Fitting a Minibinder to the Surface of a HEPN Domain

How do you hold on to a surface that is already comfortable in water? Our target is a MAE-28990/MAE-18760-like HEPN domain-containing protein from Alphaproteobacteria, and the site is mostly helical, with a bit of loop. It mixes charged and polar side chains with a valine and a leucine, so a binder has to repay the cost of displacing water with well-fitted contacts. Every structure and outcome here is a computed prediction, and nothing has been measured in an assay.

Here is the target: MAASRENLYKAHVKNLRAVEVSFERIMRELNDCLARGDDKTADALTKTTMLLLGAWAENRLRKLAFEPNGFSEHEREMVGAATSQIDSWKKAIEIGFRKRYHVPRADLNTSLPVTARSHYQTLIVILDDNLKPIIEIRNKLAHGQWSRTLNNANDDFSQEMMSRISTENALTVKFKKRLLNYLAQLIQDLVAGNAAFERDFDLHFTNLEHAKRDIDNRPYSSWLMSMQKKYQSGRKARTR

And here is our starting minibinder, 77 residues long: MSLEEQAKALKEIADILLAILEALDPRLFAEFAKDPNAKIVKRLERTIQILLGIYHPTKYNYHKVNAAYEKEERAKQ

Modelled complex:
């Protein structure tokens, strides 16, 4: 029963890699379907990438919690005690800032130095605004609600959730995966006690902000048109 | 301007901005405790947000320029 931290870490690395391979393969097929205009297959594969992103996020957090020289056993227990995946991510962020800035119990929104508080609040906003919706979509898709999505009580349709599902695409899923990975990296920077923390954290935070801007700017239409144009050019060369 | 001079200037600007932020932040909390809806609270919040929006990129640019300077110094050896 009581596997070592190192053995659990190795298992989480392997599980995360397996999900990542699946995600990469499905994303490749999705891009091909989009390029040739196979809209029905592309729609199915897009929802599949949303499912895989949710599974990936869960395993990314498990790997993070078990990283060497990071979270203590007690800190991992606090992350694991959260009642939802989003609350687990929020707890991990909180623990990182509490550990780094020596604020074990006080309200982080009032107790952190102003620059650190700015980072902390930005990460919570990104989690709530950009990541929570896709993770919640995964739960509905896992229960088969791909065409008509229900509210949490399962007694009416959720126009909000159906709208959220319709706004996601190959690029937003890809950028949100990137965003989550940078979030995990930042949390690791906070907990690891690295001597170069300020430099590393500032540089990695910029990567997160770039990923956030990619989501916000949503160049999907132009990207899709470029892919379809490239596909048509290749097809003409083959059929001449 | 040399990479060393650029890094020093960016560090100095970041340090000045940090000092200003550290002065304003306690005042924001004090004014918030008196009246969270006061105009001065909104003004302080906006000012701090603007200064943070300058500070964080300045710190990032410092790290980039300083890394380039250190790389240049290693190449001289």
């Amino acid at each position: 029963m009581a596997a070592s931290r190192e053995n659990l870490y190795k298992a989480h690395v392997k599980n995360l890699r397996a999900v990542e391979v699946s995600f990469e393969r499905i994303m490749r097929e999705l891009n091909d379907c989009l390029a040739r205009g196979d809209d029905k297959t592309a729609d199915a594969l897009t929802k599949t990438t949303m499912l895989l992103l949710g599974a990936w996020a869960e395993n990314r957090l498990r790997k993070l919690a078990f990283e060497p020289n990071g979270f203590s056993e007690h800190e991992r227990e606090m992350v694991g005690a959260a009642t939802s995946q989003i609350d687990s991510w929020k707890k991990a962020i909180e623990i990182g800032f509490r550990k780094r800035y020596h604020v074990p119990r006080a309200d982080l929104n009032t107790s952190l130095p102003v620059t650190a508080r700015s980072h902390y609040q930005t990460l919570i906003v990104i989690l709530d605004d950009n990541l929570k919706p896709i993770i919640e979509i995964r739960n509905k898709l896992a229960h088969g609600q791909w065409s008509r999505t229900l509210n949490n009580a399962n007694d009416d349709f959720s126009q909000e959730m159906m709208s959220r599902i319709s706004t996601e695409n190959a690029l937003t899923v890809k950028f949100k995966k990137r965003l989550l990975n940078y979030l995990a990296q930042l949390i690791q920077d906070l907990v690891a006690g690295n001597a170069a923390f300020e430099r590393d954290f500032d540089l990695h935070f910029t990567n997160l902000e770039h990923a956030k801007r990619d989501i916000d700017n949503r160049p999907y239409s132009s990207w899709l048109m470029s892919m379809q144009k490239k596909y048509q050019s290749g097809r003409k060369a083959r059929t001449r | 301007m040399s990479l060393e001079e650029q890094a020093k200037a960016l560090k100095e600007i970041a340090d000045i901005l940090l000092a200003i932020l550290e002065a304003l932040d306690p005042r924001l909390f004090a004014e918030f405790a008196k009246d969270p809806n006061a105009k001065i609270v909104k003004r302080l919040e906006r000012t701090i947000q603007i200064l943070l929006g300058i500070y964080h990129p300045t710190k990032y640019n410092y790290h980039k320029v300083n890394a380039a300077y250190e790389k240049e110094e290693r190449a001289k050896q």

From the binder's first helix, Asp25 lies against target Val114 and forms a salt bridge with Arg117, while Phe29 rests on target Thr110 and Arg117. From the second helix, Leu52, Tyr55 and His56 gather around target Thr115. Farther along, binder Lys59, Tyr60 and His63 meet the target helix running from Glu198 to Thr206.

At each step, a script makes substitutions in the best binder so far, which we call the template, and we compare the variant with it.

We begin with G53A, and with it applied, predicted binding is greatly reduced. Binder Gly53, in the second helix, has no steady target contact, yet the variant cannot be placed reliably. Perhaps there is no room for a methyl group here, but the contacts don't tell us.

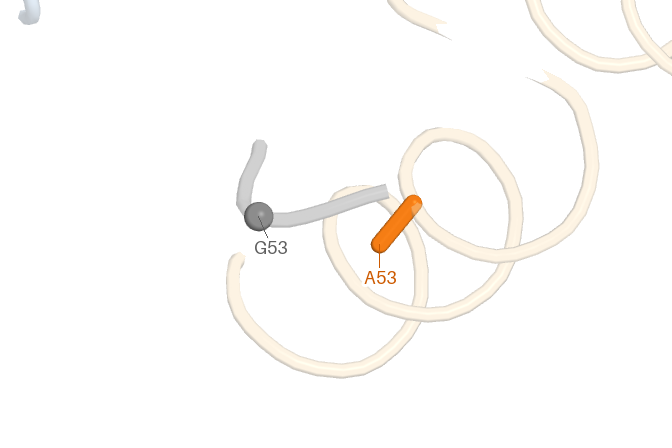
G53A laid onto the template's pose, with no target residue near enough to draw; in the close-ups, old side chains are gray, new ones orange and target residues blue. These views use one predicted model apiece and draw its polar contacts as dashes; the description keeps to bonds found in a majority of the models.

The D25E+F29L+H63F+K64A variant is predicted to be a far weaker binder than the template, and it has no dependable pose. It lengthens the acid paired with target Arg117, removes the ring beside it, gives up binder His63's hydrogen bond to target Asp202, and trims a lysine that grazes target Leu203. Any of these could contribute.

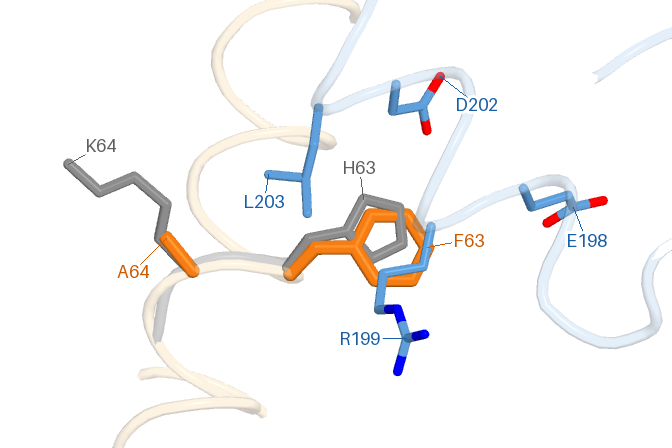
H63F and K64A laid onto the template's pose, near target Glu198, Arg199, Asp202 and Leu203.

With Y60M introduced, the computed affinity holds about steady. Methionine lies against target Leu203 and Thr206, just as the binder's tyrosine does, which suggests that nonpolar bulk can serve here without a ring or a hydroxyl. With no clear gain, we keep Tyr60.

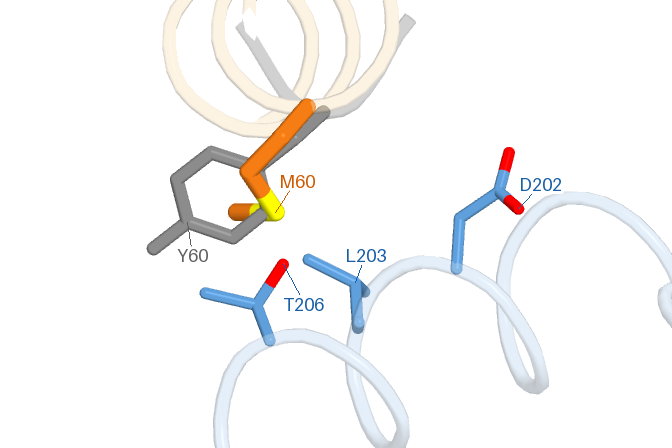
Y60M beside target Asp202, Leu203 and Thr206.

Next is F29Q+L52G, a probable large impairment in the prediction. The binder gives up the ring against target Thr110 and Arg117, along with the leucine against Thr115 and Ser118, and no trustworthy pose remains. Losing nonpolar surface on both helices is a plausible cause, though we cannot divide the blame.

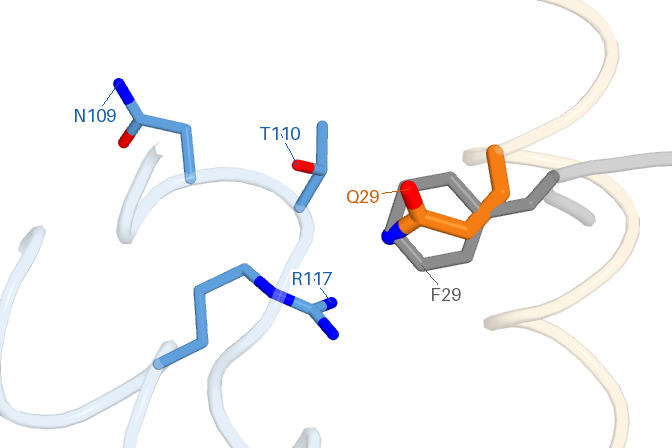
F29Q beside target Asn109, Thr110 and Arg117.

For A38G+H56F, the computed verdict is a gain. Binder His56 touches target Thr115 and His119 and makes hydrogen bonds to Ser118 and His119. Phenylalanine forfeits those bonds but lies against all of these residues, while binder Leu52 loses touch with Ser118. A ring that sheds water more easily may be worth more than the hydrogen bonds. Position 38 is in a binder loop with no steady target contact, but its effect is not separated out. Both substitutions enter the template.

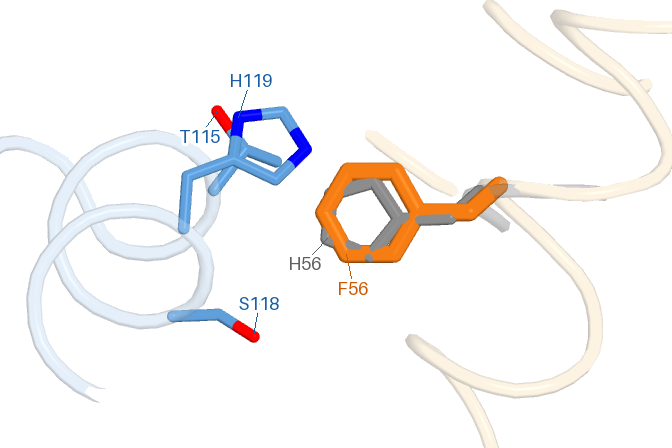
H56F beside target Thr115, Ser118 and His119.

Y55F+K59M has a strongly unfavorable predicted effect, leaving the binder's placement uncertain. Binder Tyr55, against target Thr115, loses its hydroxyl, and Lys59 loses the charge that pairs it with target Glu198 and Asp202. The missing salt bridges are the natural suspect, although neither substitution is tested alone.

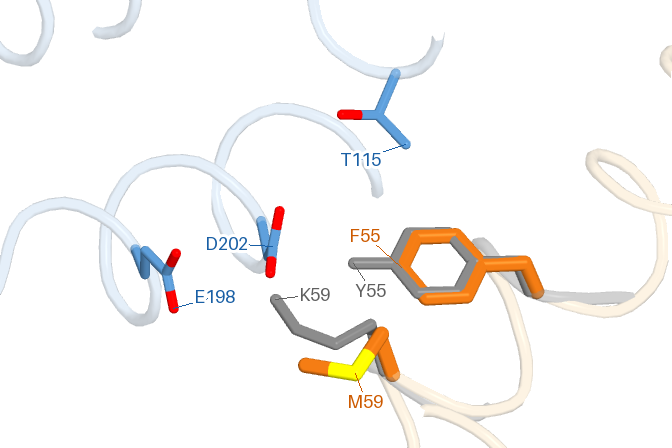
Y55F and K59M laid onto the template's pose, near target Thr115, Glu198 and Asp202.

With Y60Q applied, modelled binding is reduced. The binder's glutamine still touches target Thr206 and even forms a hydrogen bond to it, but the contact with Leu203 is gone. Recall that methionine keeps that contact and fares about as well as tyrosine. Covering the leucine seems to matter more than bonding to the threonine.

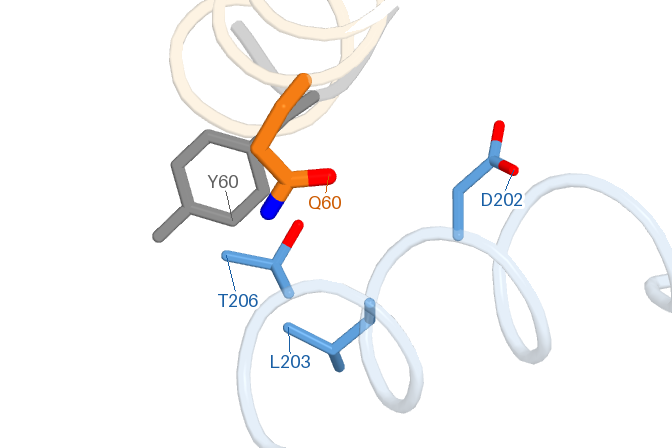
Y60Q beside target Asp202, Leu203 and Thr206.

The F56L variant is expected to bind far more weakly than the template. Where the binder's phenylalanine sits against target Thr115, Ser118 and His119, leucine only brushes the last two. Binder Leu52 regains Ser118, evidently without making up the loss. So greasiness is apparently not enough: the reach and flat face of a ring, which histidine also has, may be what counts.

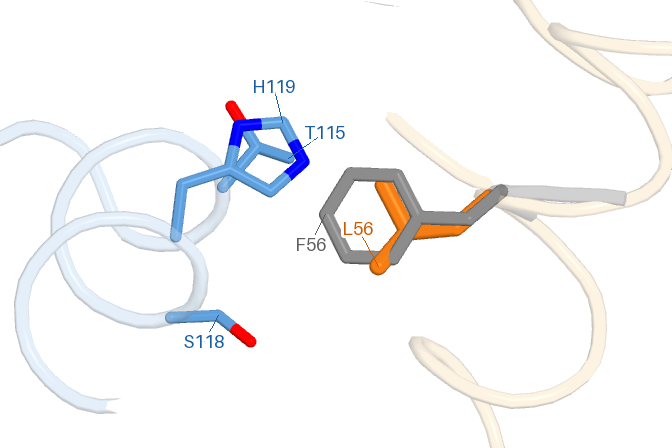
F56L beside target Thr115, Ser118 and His119.

With L18T+F56R+Y60S+H63D introduced, predicted affinity falls sharply, and no reliable complex emerges. The binder loses its rings at 56 and 60, gains an acid where His63 bonds to the acidic target Asp202, and alters a first-helix leucine that skims target Thr115. Lost packing and charge repulsion are both reasonable guesses.

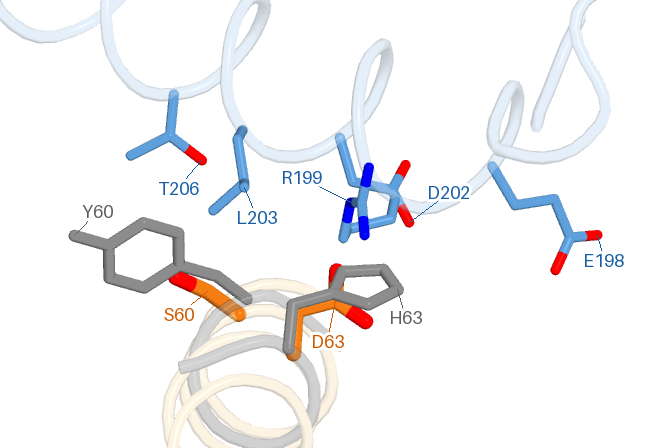
Y60S and H63D laid onto the template's pose, near target Glu198, Arg199, Asp202, Leu203 and Thr206.

Now L52H, which the prediction marks as a probable severe impairment. Binder Leu52 rests against target Thr115, and with histidine there the pose is no longer credible. A rigid, polar ring presumably suits this spot less well than a branched hydrocarbon.

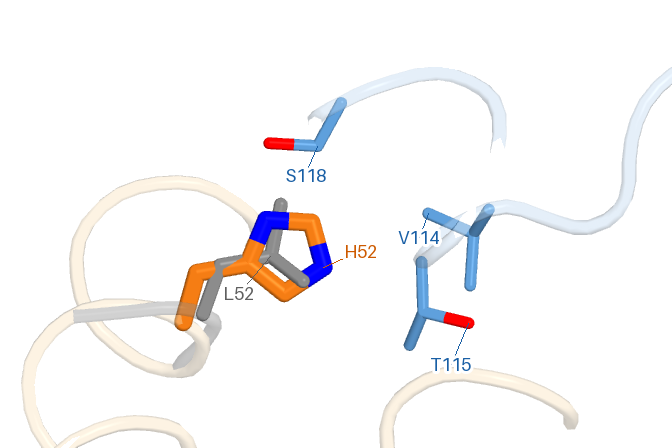
L52H laid onto the template's pose, near target Val114, Thr115 and Ser118.

For F29Y+L52F, the computed verdict is a heavy loss, with no settled pose. The binder gains a hydroxyl near target Thr110 and Arg117, and a bulkier side chain near Thr115. Phenylalanine is nonpolar, so shape may matter at 52 as well, but the tyrosine could equally be responsible.

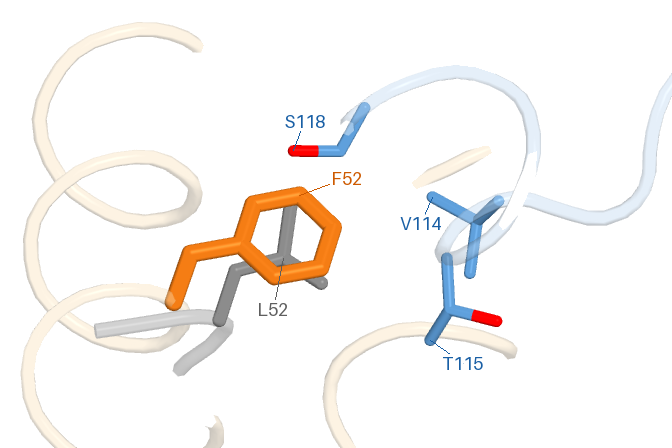
L52F beside target Val114, Thr115 and Ser118.

The predicted effect of I48E is strongly unfavorable. Binder Ile48, on the second helix, makes only glancing contact with target Val114, yet the variant cannot be positioned with confidence. A charge beside a valine may be costly to strip of water, or the isoleucine may support the binder's own fold.

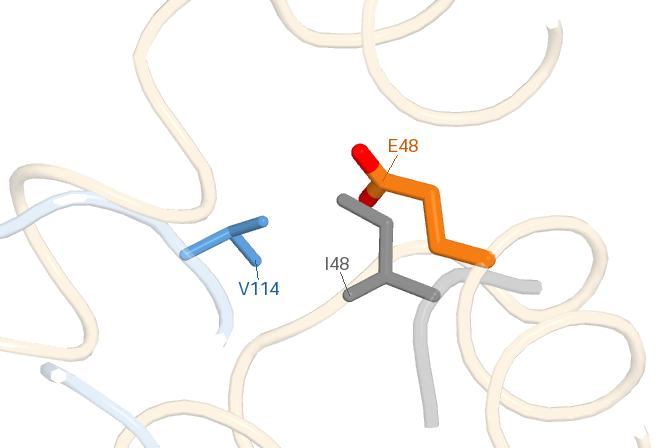
I48E laid onto the template's pose, near target Val114.

With F56T applied, binding is predicted to be much reduced, and the pose becomes unreliable. The binder's short threonine probably cannot span target Thr115, Ser118 and His119, which agrees with what we see for leucine.

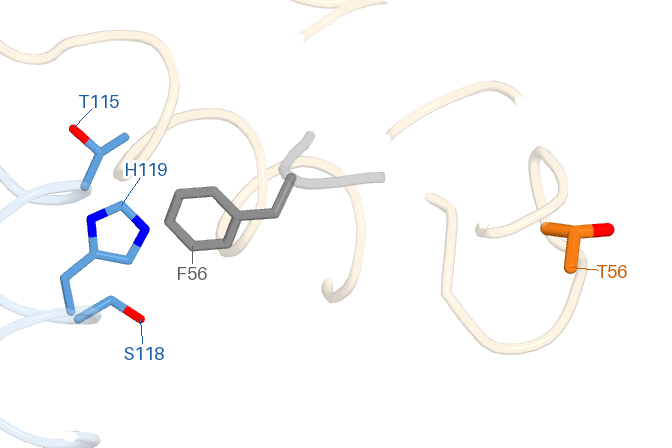
F56T laid onto the template's pose, near target Thr115, Ser118 and His119.

The F29Y+L52R+F56L+Y60I variant is modelled as a far weaker binder than the template, with no convincing placement. It changes the binder's contacts with target Thr110, Thr115, His119 and Leu203 all at once. Since F56L is very damaging by itself, we learn little about the other substitutions.

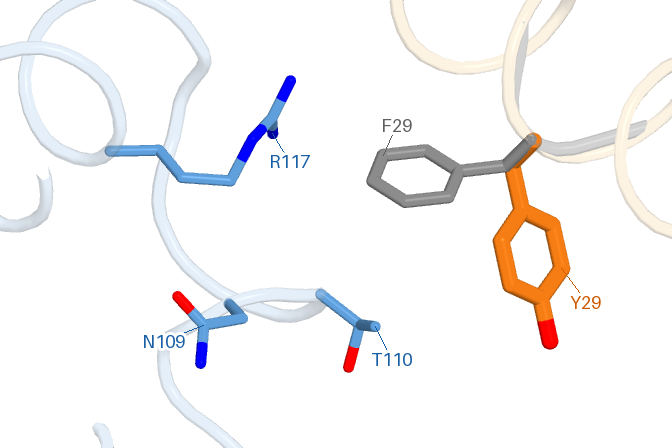
F29Y laid onto the template's pose, near target Asn109, Thr110 and Arg117.

With K59R introduced, the computed affinity rises. The binder's arginine keeps the salt bridges to target Glu198 and Asp202 and also lies against Glu198. Its neighbors adjust: binder His63 moves its hydrogen bond and packing from Asp202 to Glu198, and Tyr60 picks up contact with Asp202. The broad guanidinium group probably fits these acids better than lysine's compact amine. Arg59 joins the template.

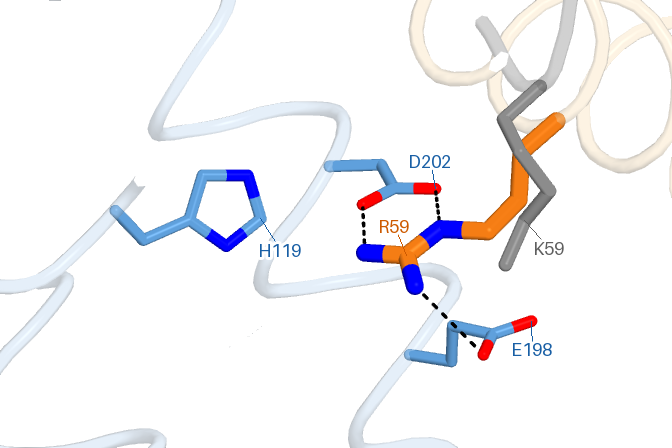
K59R beside target His119, Glu198 and Asp202.

Then comes F32K+K39P+I40A+R43L, a probable improvement in the prediction. Binder position 32 is in the first helix and the others are early in the second. None has steady target contact before or after, so the interface doesn't explain the result. An effect on the binder's own fold is possible, and we carry all four forward without crediting any one.

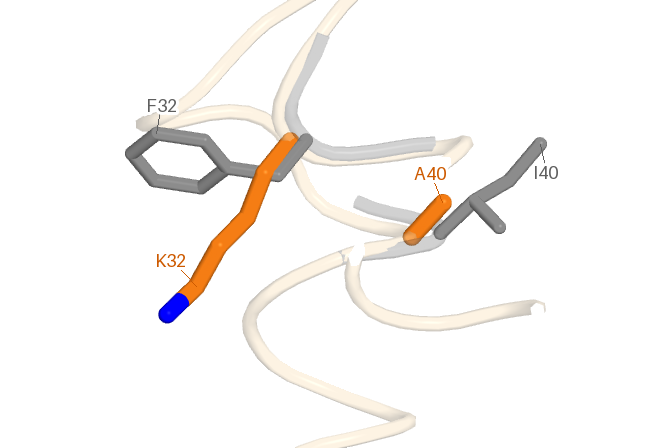
F32K and I40A, with no target residue near enough to draw.

For L21Y, the computed verdict is a large loss. Binder Leu21, in the first helix, lightly touches target Val114, and with tyrosine no dependable pose is found. The larger side chain may crowd either the interface or the binder's core.

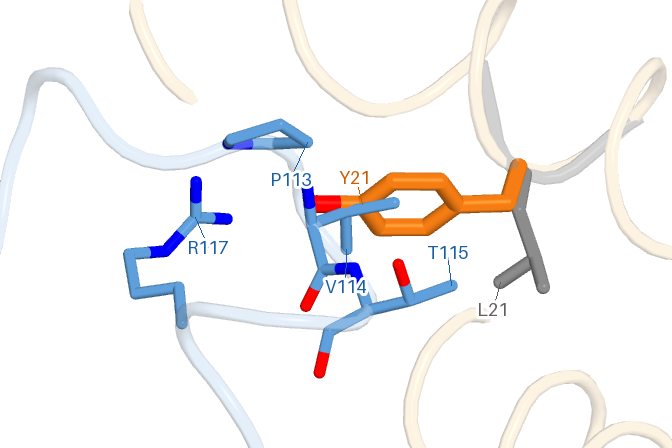
L21Y laid onto the template's pose, near target Pro113, Val114, Thr115 and Arg117.

Our best design, then, carries F32K+A38G+K39P+I40A+R43L+H56F+K59R. It is predicted to bind far better than the starting design, and its interface is modelled with confidence.

Here is its sequence: MSLEEQAKALKEIADILLAILEALDPRLFAEKAKDPNGPAVKLLERTIQILLGIYFPTRYNYHKVNAAYEKEERAKQ

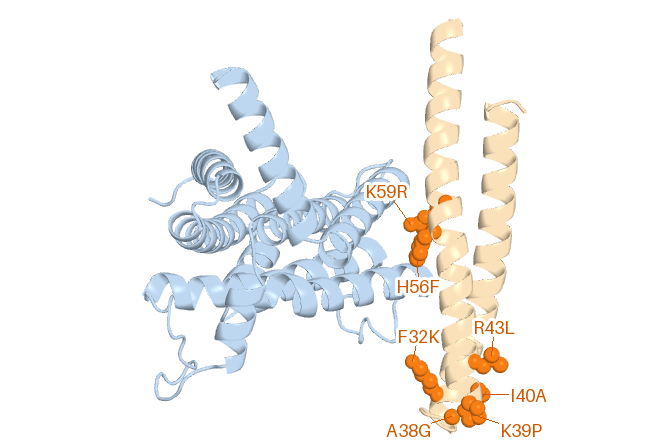
The final complex, with the target pale blue, the binder pale orange and the side chains that differ from the start as orange spheres.

So what does this target want? Around its Thr115 and His119, the predictions favor an aromatic ring at binder position 56, preferably phenylalanine, supported by Leu52 and Tyr55. At its Glu198 and Asp202, they favor a positive charge at binder 59, arginine over lysine, with His63 alongside. Over its Leu203 and Thr206, they favor a large, mostly nonpolar side chain at binder 60, either tyrosine or methionine. Binder Asp25 and Phe29 hold target Arg117 in the final model, although neither they, Tyr55 nor His63 are ever varied alone.

In the binder, the predictions argue against leucine or threonine at 56, histidine at 52 and glutamine at 60. They also warn against disturbing residues that seem to contribute little: avoid enlarging Gly53 or Leu21, and keep an acid out of position 48.